# Nanobody variants against an Orientia integrase DNA-binding domain protein

The target is the integrase DNA-binding domain-containing protein of Orientia tsutsugamushi.

Target sequence: MPVKVFKFTQSALNEIKVPTKEEKIIKCRDIIQRNLLWIISYTGFRRFYLGINIGGIYYKIKIGDSPDLTVAKARKKIQQLKRDIANGINPMDERRKINKEREKKERRGLN

Starting nanobody, numbered sequentially: QVQLVESGGGMVQPGGSLRLSCAASGFSLSGSLVSWVRRAPGKGPEWVSTITDFVFNTSYAESVEGRFTISRDNAKNTLYLQMNSLKPEDTALYYCAKHTFPGRGGLRPYWGQGTQVTVSS

Computed backbone of the complex, before any changes:
Amino acid sequence: MPVKVFKFTQSALNEIKVPTKEEKIIKCRDIIQRNLLWIISYTGFRRFYLGINIGGIYYKIKIGDSPDLTVAKARKKIQQLKRDIANGINPMDERRKINKEREKKERRGLN
Amino acid sequence: QVQLVESGGGMVQPGGSLRLSCAASGFSLSGSLVSWVRRAPGKGPEWVSTITDFVFNTSYAESVEGRFTISRDNAKNTLYLQMNSLKPEDTALYYCAKHTFPGRGGLRPYWGQGTQVTVSS
Repeated sequence: MPVKVFKFTQSALNEIKVPTKEEKIIKCRDIIQRNLLWIISYTGFRRFYLGINIGGIYYKIKIGDSPDLTVAKARKKIQQLKRDIANGINPMDERRKINKEREKKERRGLN
Repeated sequence: QVQLVESGGGMVQPGGSLRLSCAASGFSLSGSLVSWVRRAPGKGPEWVSTITDFVFNTSYAESVEGRFTISRDNAKNTLYLQMNSLKPEDTALYYCAKHTFPGRGGLRPYWGQGTQVTVSS
């Protein structure tokens, strides 16, 4: 089944009809955040996913249920996950985050 | 040094169960995006499951959803894959993978040696 590509808004997503049992699912991809997927099943569940290719392998990682997780929050989660994947690849940046959290805890302990 | 060591593979009959383990060292599983990936004979690598730092946020390939369960024990720094209702098409070499930052040549996961799962009747 082809992936539907458009700018995600909650109203646009609400207009996607529940697929038939024969169709099983409808997959949509946000044009603003290209790694953001929204999938509706014939049973009516609606979920946001991170869809990303890493090292030639495609990952589809659940990030939340729609509409409880909003489109705006889903985009932010995708951006954070992409930064964490990119920054988790830079050990110096990861080390700095750990050191800053340790320093904050030490300062509070002194207070 | 990042190391991943998979274990728990073996031969089982269809419908059987296995639990795979992945012992991680050189990094913390908490704060990392870690996955199970498999390679079936004559096929390329296929993503199986991922666990993230989001509370209760696990993800599965459609082919295994409902049958496999990913989990981790942060105190032991170990990732698990509980595999139930195994089928012949689950036969593969199973790896755990840590996703790492893109070097100048792109994104490269760290891989273990793999553990063989064989499902045959």

All structures and binding effects here are computed predictions that await experimental testing.

## S59I+T100F+L107F

Would S59I+T100F+L107F make the binder hold the target more firmly?

Result: No, it is predicted to bind less firmly than the reference, the best design so far, which here is the starting nanobody. The changes add hydrophobic bulk to the binding loops CDR2 and CDR3. Neither design has a reliable pose, so contacts cannot explain the decline.

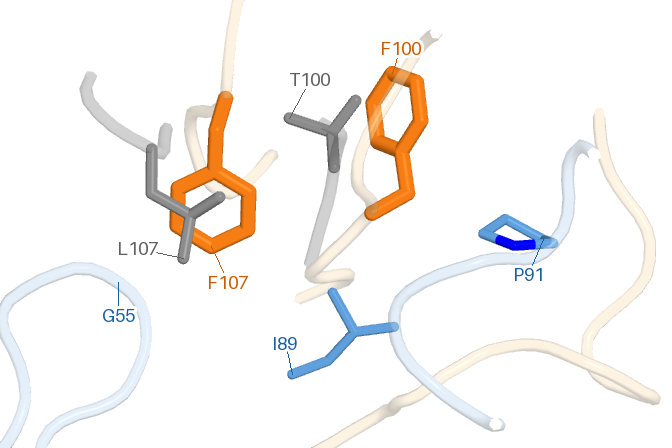
L107F+T100F near target I89 and P91, with old side chains gray, new ones orange and target residues blue. Only one of the repeated predictions is pictured each time, with dashes for its possible hydrogen bonds; the text follows the consensus of the predictions, so the two can differ.

## S35R+F54Y+L107H

Does S35R+F54Y+L107H reduce affinity for the target?

Result: Yes, predicted affinity falls. CDR1 gains a positive charge, the ring at 54 in CDR2 gains a hydroxyl, and a CDR3 leucine becomes polar. The binder's placement stays too uncertain to suggest a cause.

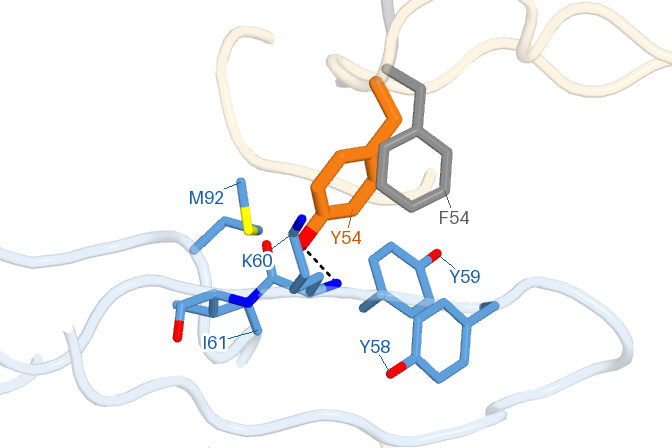
F54Y with target Y58, Y59, K60, I61 and M92.

## S59K+T100I+P102I

Does S59K+T100I+P102I compromise binding relative to the reference?

Result: Yes, modelled binding suffers. A lysine in CDR2 and two isoleucines in CDR3 still yield no dependable interface to interpret.

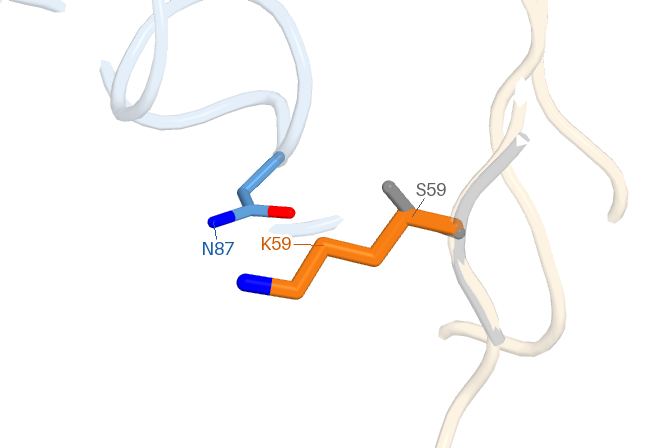
S59K with target N87.

## N57E+S59L+H99L

Would the binder hold on more firmly with N57E+S59L+H99L?

Result: No, a weaker hold is expected. An acid and a leucine enter CDR2, and another leucine enters CDR3. The pose remains unresolved, and the starting nanobody remains the reference.

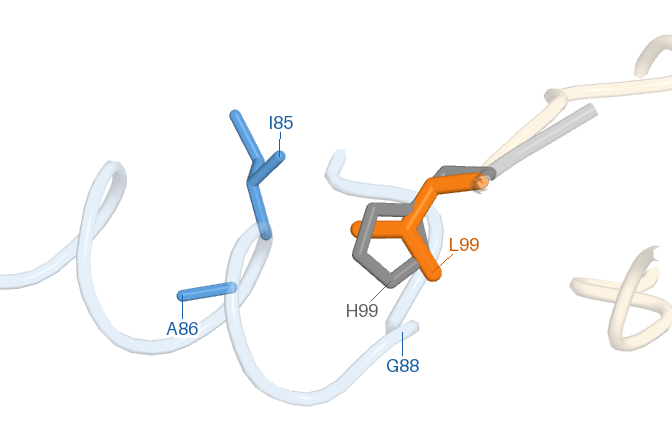
H99L with target I85, A86 and G88.

## F54W+H99I+T100S

Does F54W+H99I+T100S lower the binder's affinity?

Result: No, predicted affinity rises, and all three changes enter the reference. A defined pose emerges. In CDR2, W54 rests against target I61, L81 and M92. In CDR3, I99 meets target I54, while S100 makes no lasting contact. The larger ring and the nonpolar isoleucine plausibly suit these hydrophobic surfaces, though no single change can take the credit.

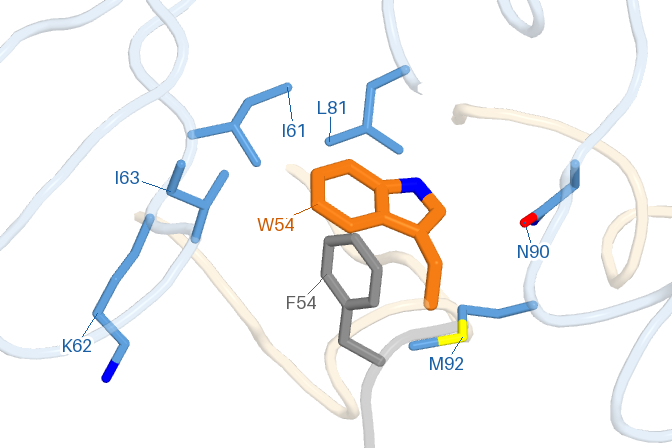
F54W with target I61, I63, L81 and M92.

## G31K+S59G+R108G

Is binding compromised by G31K+S59G+R108G?

Result: Yes, predicted binding is far worse, and the pose becomes uncertain. In the reference, the backbone of G31 in CDR1 hydrogen-bonds to target D93, S59 bonds to the backbone of target K62, and R108 in CDR3 grazes target I54. Losing the serine hydroxyl may matter, as may losing glycine's backbone freedom at 31.

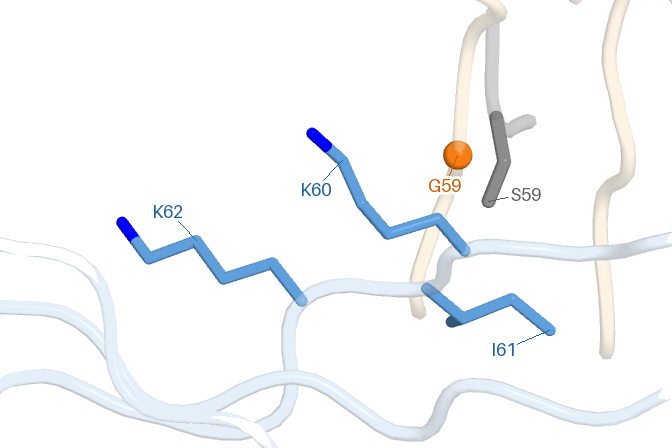
S59G with target K60, I61 and K62.

## W54Q+S59D

Would W54Q+S59D give a firmer hold?

Result: No, the computed hold weakens, and the binder has no clear placement. Glutamine offers less nonpolar surface than tryptophan to target I61, L81 and M92. Aspartate, unlike serine, cannot ordinarily donate a hydrogen bond, which may break the link to the backbone of target K62.

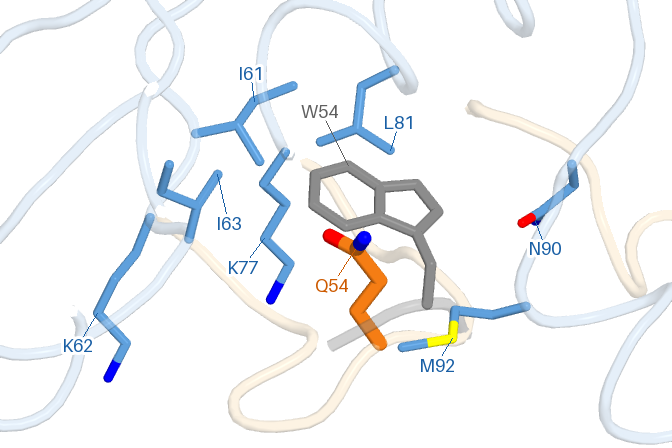
W54Q with target I61, I63, L81 and M92.

## S30G+L107P

Does S30G+L107P reduce affinity?

Result: No, modelled affinity increases, and both changes are carried forward. In CDR1, G30 gives up serine's faint contact with target D93. In CDR3, P107 keeps leucine's contact with target I54 and adds target I85. The binder shifts, bringing its L33 and T52 against target M92 and letting W54 hydrogen-bond to the backbone of target P91. The gain may come from this resettling as a whole.

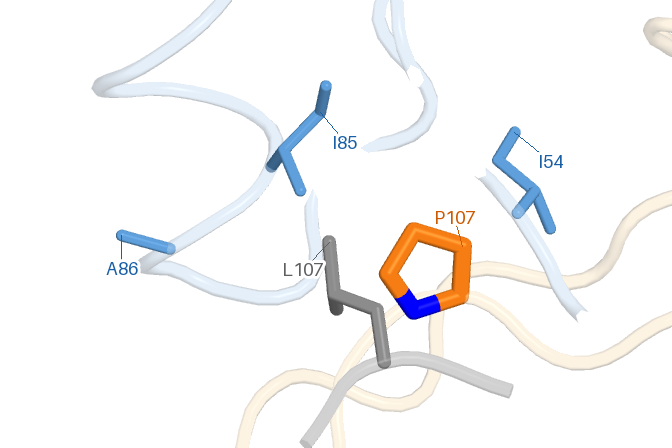
L107P with target I54, I85 and A86.

## G30S+S100T+P107W

Does G30S+S100T+P107W compromise binding?

Result: Yes, severely, according to the prediction. Binder positions 30 and 100 lack stable contacts before and after. W107 adds target I52 to proline's partners, but elsewhere W54 loses its bond to target P91, F56 leaves target K62, and F101 leaves target I85. Fitting the bulky ring seems to cost more than it returns in this loop.

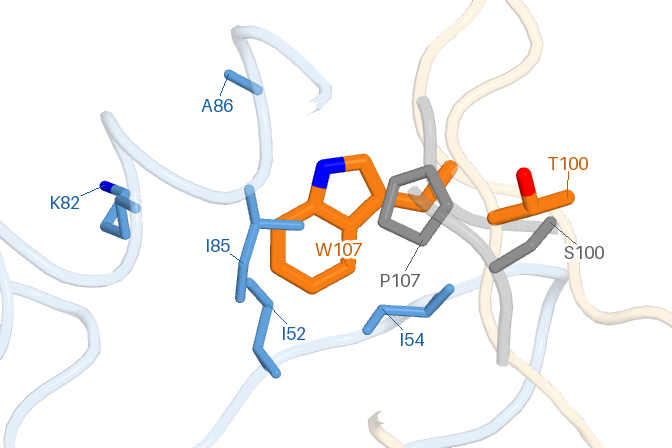
P107W+S100T with target I52, I54, K82 and I85.

## S100T+P107W

Would S100T+P107W, with G30 retained, tighten the binder's hold?

Result: No, the predicted hold is much weaker, so G30S is not needed for the loss. T100 meets target I89, and W107 reaches target I52, I54, K82 and I85. However, the binder moves, pulling its L33 and T52 off target M92 and breaking the bond from W54 to target P91. These losses may outweigh the local packing.

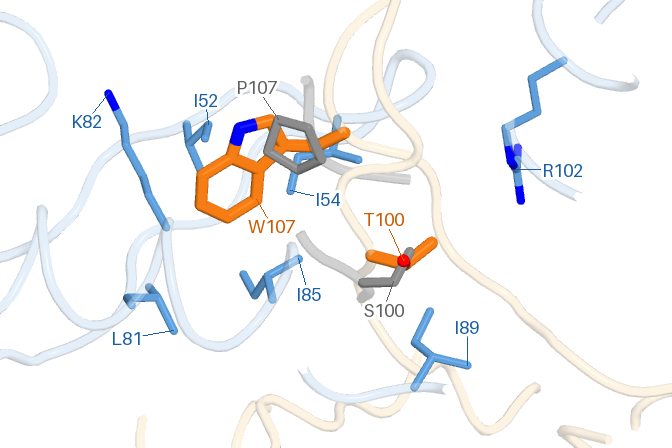
P107W+S100T with target I52, I54, K82, I85 and I89.

## W54Y+F56G+I99V

Does W54Y+F56G+I99V cost affinity?

Result: Yes, computed affinity drops. W54 spans target I61, I63, L81, P91, M92 and E94, whereas Y54 keeps only M92. Glycine at 56 removes the CDR2 ring that lies on target K62 and G64. V99 retains target I54 and Y59 and adds I57, so the smaller CDR2 side chains are the likelier cause. Despite some new packing elsewhere, S59 loses its hydrogen bond and binder E65 its salt bridge to target R47.

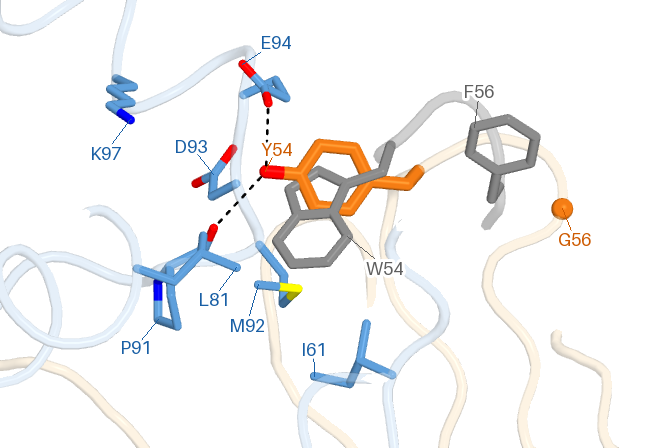
W54Y+F56G with target I61, L81, P91, M92 and E94.

## S100T+P107W+P109A

Does S100T+P107W+P109A impair binding relative to the reference?

Result: No, predicted binding improves greatly, and this variant becomes the reference. Where P107 meets only target I54 and I85, W107 also lies against target N35, L50, I52 and K82 and hydrogen-bonds to N35. A109 settles onto target I54, which proline only skims, and T100 brushes target I85. The binder repositions: its L33 trades target M92 for I85, and its S35 and V37 gain target Y59.

Only P109A separates this variant from the much weaker S100T+P107W, so it makes the difference in this setting. Removing proline's backbone constraint may let CDR3 seat the tryptophan in a way that suits the rest of the interface.

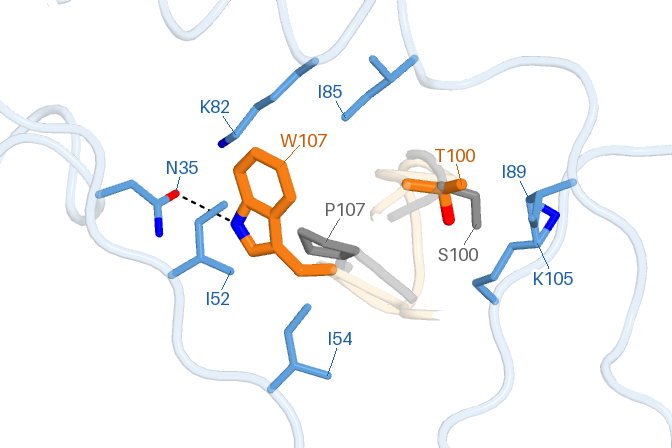
P107W+S100T with target N35, I52, I54, K82 and I85.

## L33F+I99M+G105L

Would L33F+I99M+G105L secure the target more firmly?

Result: No, binding is expected to be far weaker. In CDR1, F33 keeps target I85 but exchanges target I61 for I54 and Y59. M99 touches that same pair, as isoleucine does, and L105 in CDR3 gains only a glancing contact with target R107. Larger residues at 33 and 99 may crowd one patch, since the pose moves and binder S35 and V37 lose target Y59.

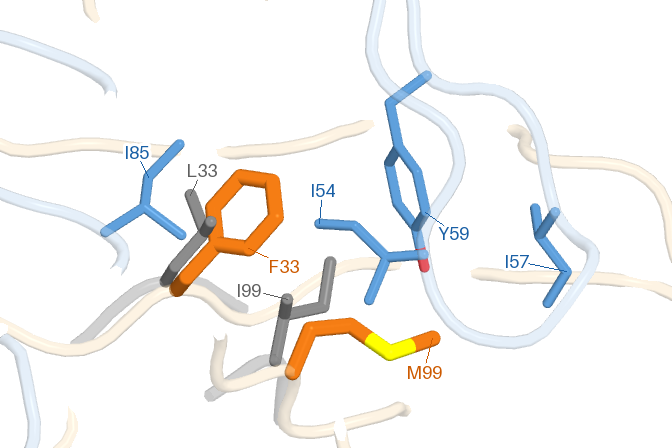
L33F+I99M with target I54, I57, Y59 and I85.

## F56G+P102L+W107P

Does F56G+P102L+W107P diminish affinity?

Result: Yes, predicted affinity falls sharply. F56 covers target R47, K62, G64 and D65, while glycine scarcely reaches K62. P107 keeps only target I54 and cannot reproduce the bond to target N35. Binder position 102 is marginal either way, so losing the two aromatic rings probably explains the decline.

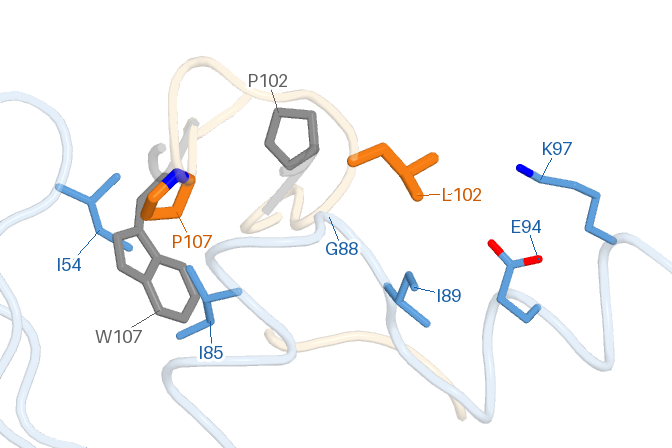
W107P+P102L with target I54, I85 and E94.

## I99H+P102K+W107I

Does binding suffer with I99H+P102K+W107I?

Result: Yes, modelled binding is much worse. H99 stays on target I54 and replaces packing against target Y59 with a hydrogen bond, but neither K102 nor I107 holds a steady contact. The binder shifts, and its S35 and V37 release target Y59. Hydrophobicity alone may not replace tryptophan's breadth and ring NH, although the other changes could contribute.

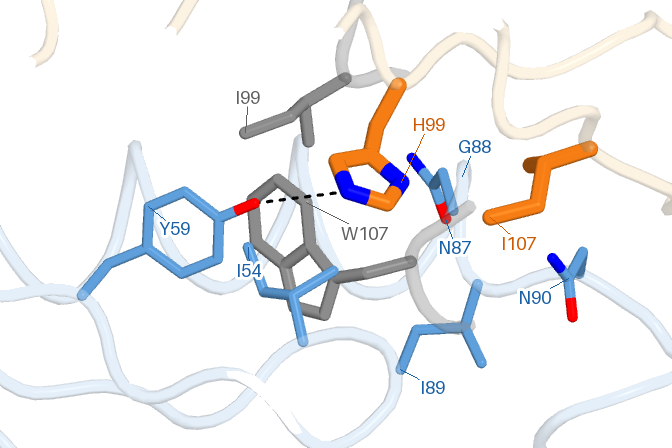
W107I+I99H with target I54, Y59 and I89.

## W54F+W107P

Would W54F+W107P strengthen the hold?

Result: No, the computed hold is far looser. W54 lies against target L50, K62, I63, K77 and L81, whereas F54 moves to target M92 and E94. P107 retains just target I54 and I85. The binder slips back toward its earlier contacts around target N90 and M92, suggesting that one or both tryptophans sustain the reference pose.

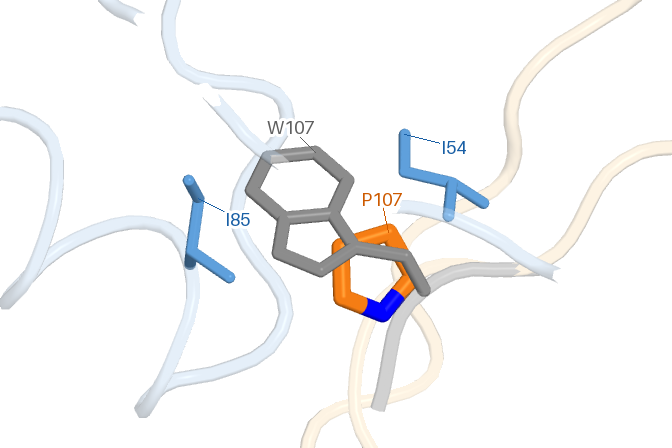
W107P with target I54 and I85.

## W54Y+N57S+W107P

Does W54Y+N57S+W107P reduce affinity?

Result: Yes, predicted affinity decreases. Y54 keeps target I63 and L81 and picks up M92. Nearby in CDR2, S57 hydrogen-bonds to the backbone of target K62, where asparagine has no stable contact. This apparently cannot offset the smaller ring at 54 and the retreat of position 107 to target I54 and I85.

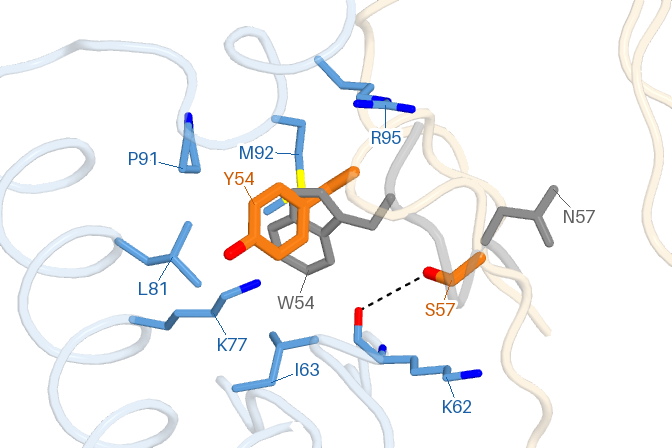
W54Y+N57S with target K62, I63, L81 and M92.

## S59H+R108Y

Does S59H+R108Y compromise binding?

Result: Yes, predicted binding deteriorates greatly, and no reliable pose remains. S59 fits against target I61 while bonding to the backbone of target K62, and histidine may be too large for that role. R108 only skims target I54, but a tyrosine there could also disturb the neighbouring W107.

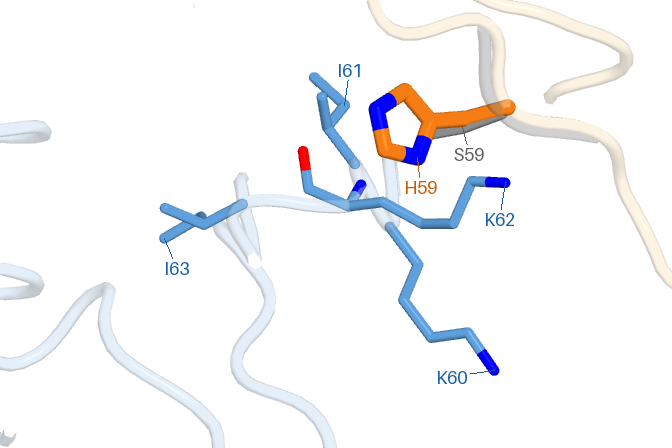
S59H with target K60, I61, K62 and I63.

## What the predictions favor

The best design comes from S100T+P107W+P109A and is predicted to bind far better than the start. Its net changes are S30G+F54W+H99I+L107W+P109A, with position 100 back at threonine.

Best sequence: QVQLVESGGGMVQPGGSLRLSCAASGFSLGGSLVSWVRRAPGKGPEWVSTITDWVFNTSYAESVEGRFTISRDNAKNTLYLQMNSLKPEDTALYYCAKITFPGRGGWRAYWGQGTQVTVSS

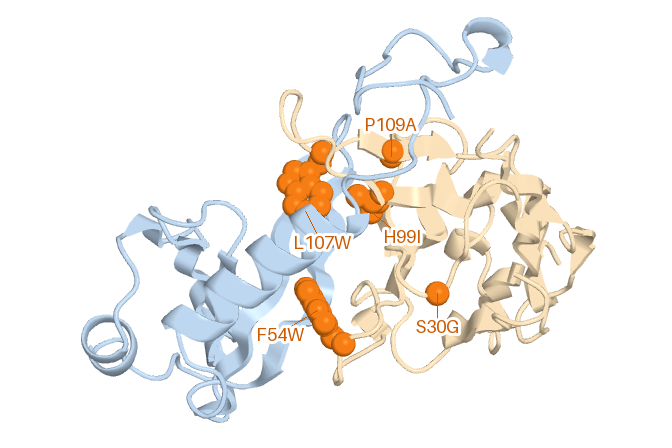
The whole complex, with the target pale blue, the binder pale orange and side chains that differ from the start as orange spheres.

The predictions favor broad aromatic side chains against the target's hydrophobic strands and adjoining helix. Binder W54 bridges target L50, I63 and L81, while W107 covers target I52, I54 and I85 and bonds to N35. F56 lies across target K62 and G64, and F101 meets target K82 and I85. W107 pays off only alongside alanine in place of proline at 109.

Around these rings, the predictions favor medium aliphatic residues at binder positions 33 and 99, and a small serine at 59 that bonds to the target backbone. Framework residues V37, P45 and W47 extend the interface over target I57, Y59 and K60.

They disfavor shrinking the aromatic anchors, enlarging 33 and 99, or replacing S59, although each of these is tested only alongside other changes. Extra contacts at one position appear to help only when the rest of the binder can also settle well.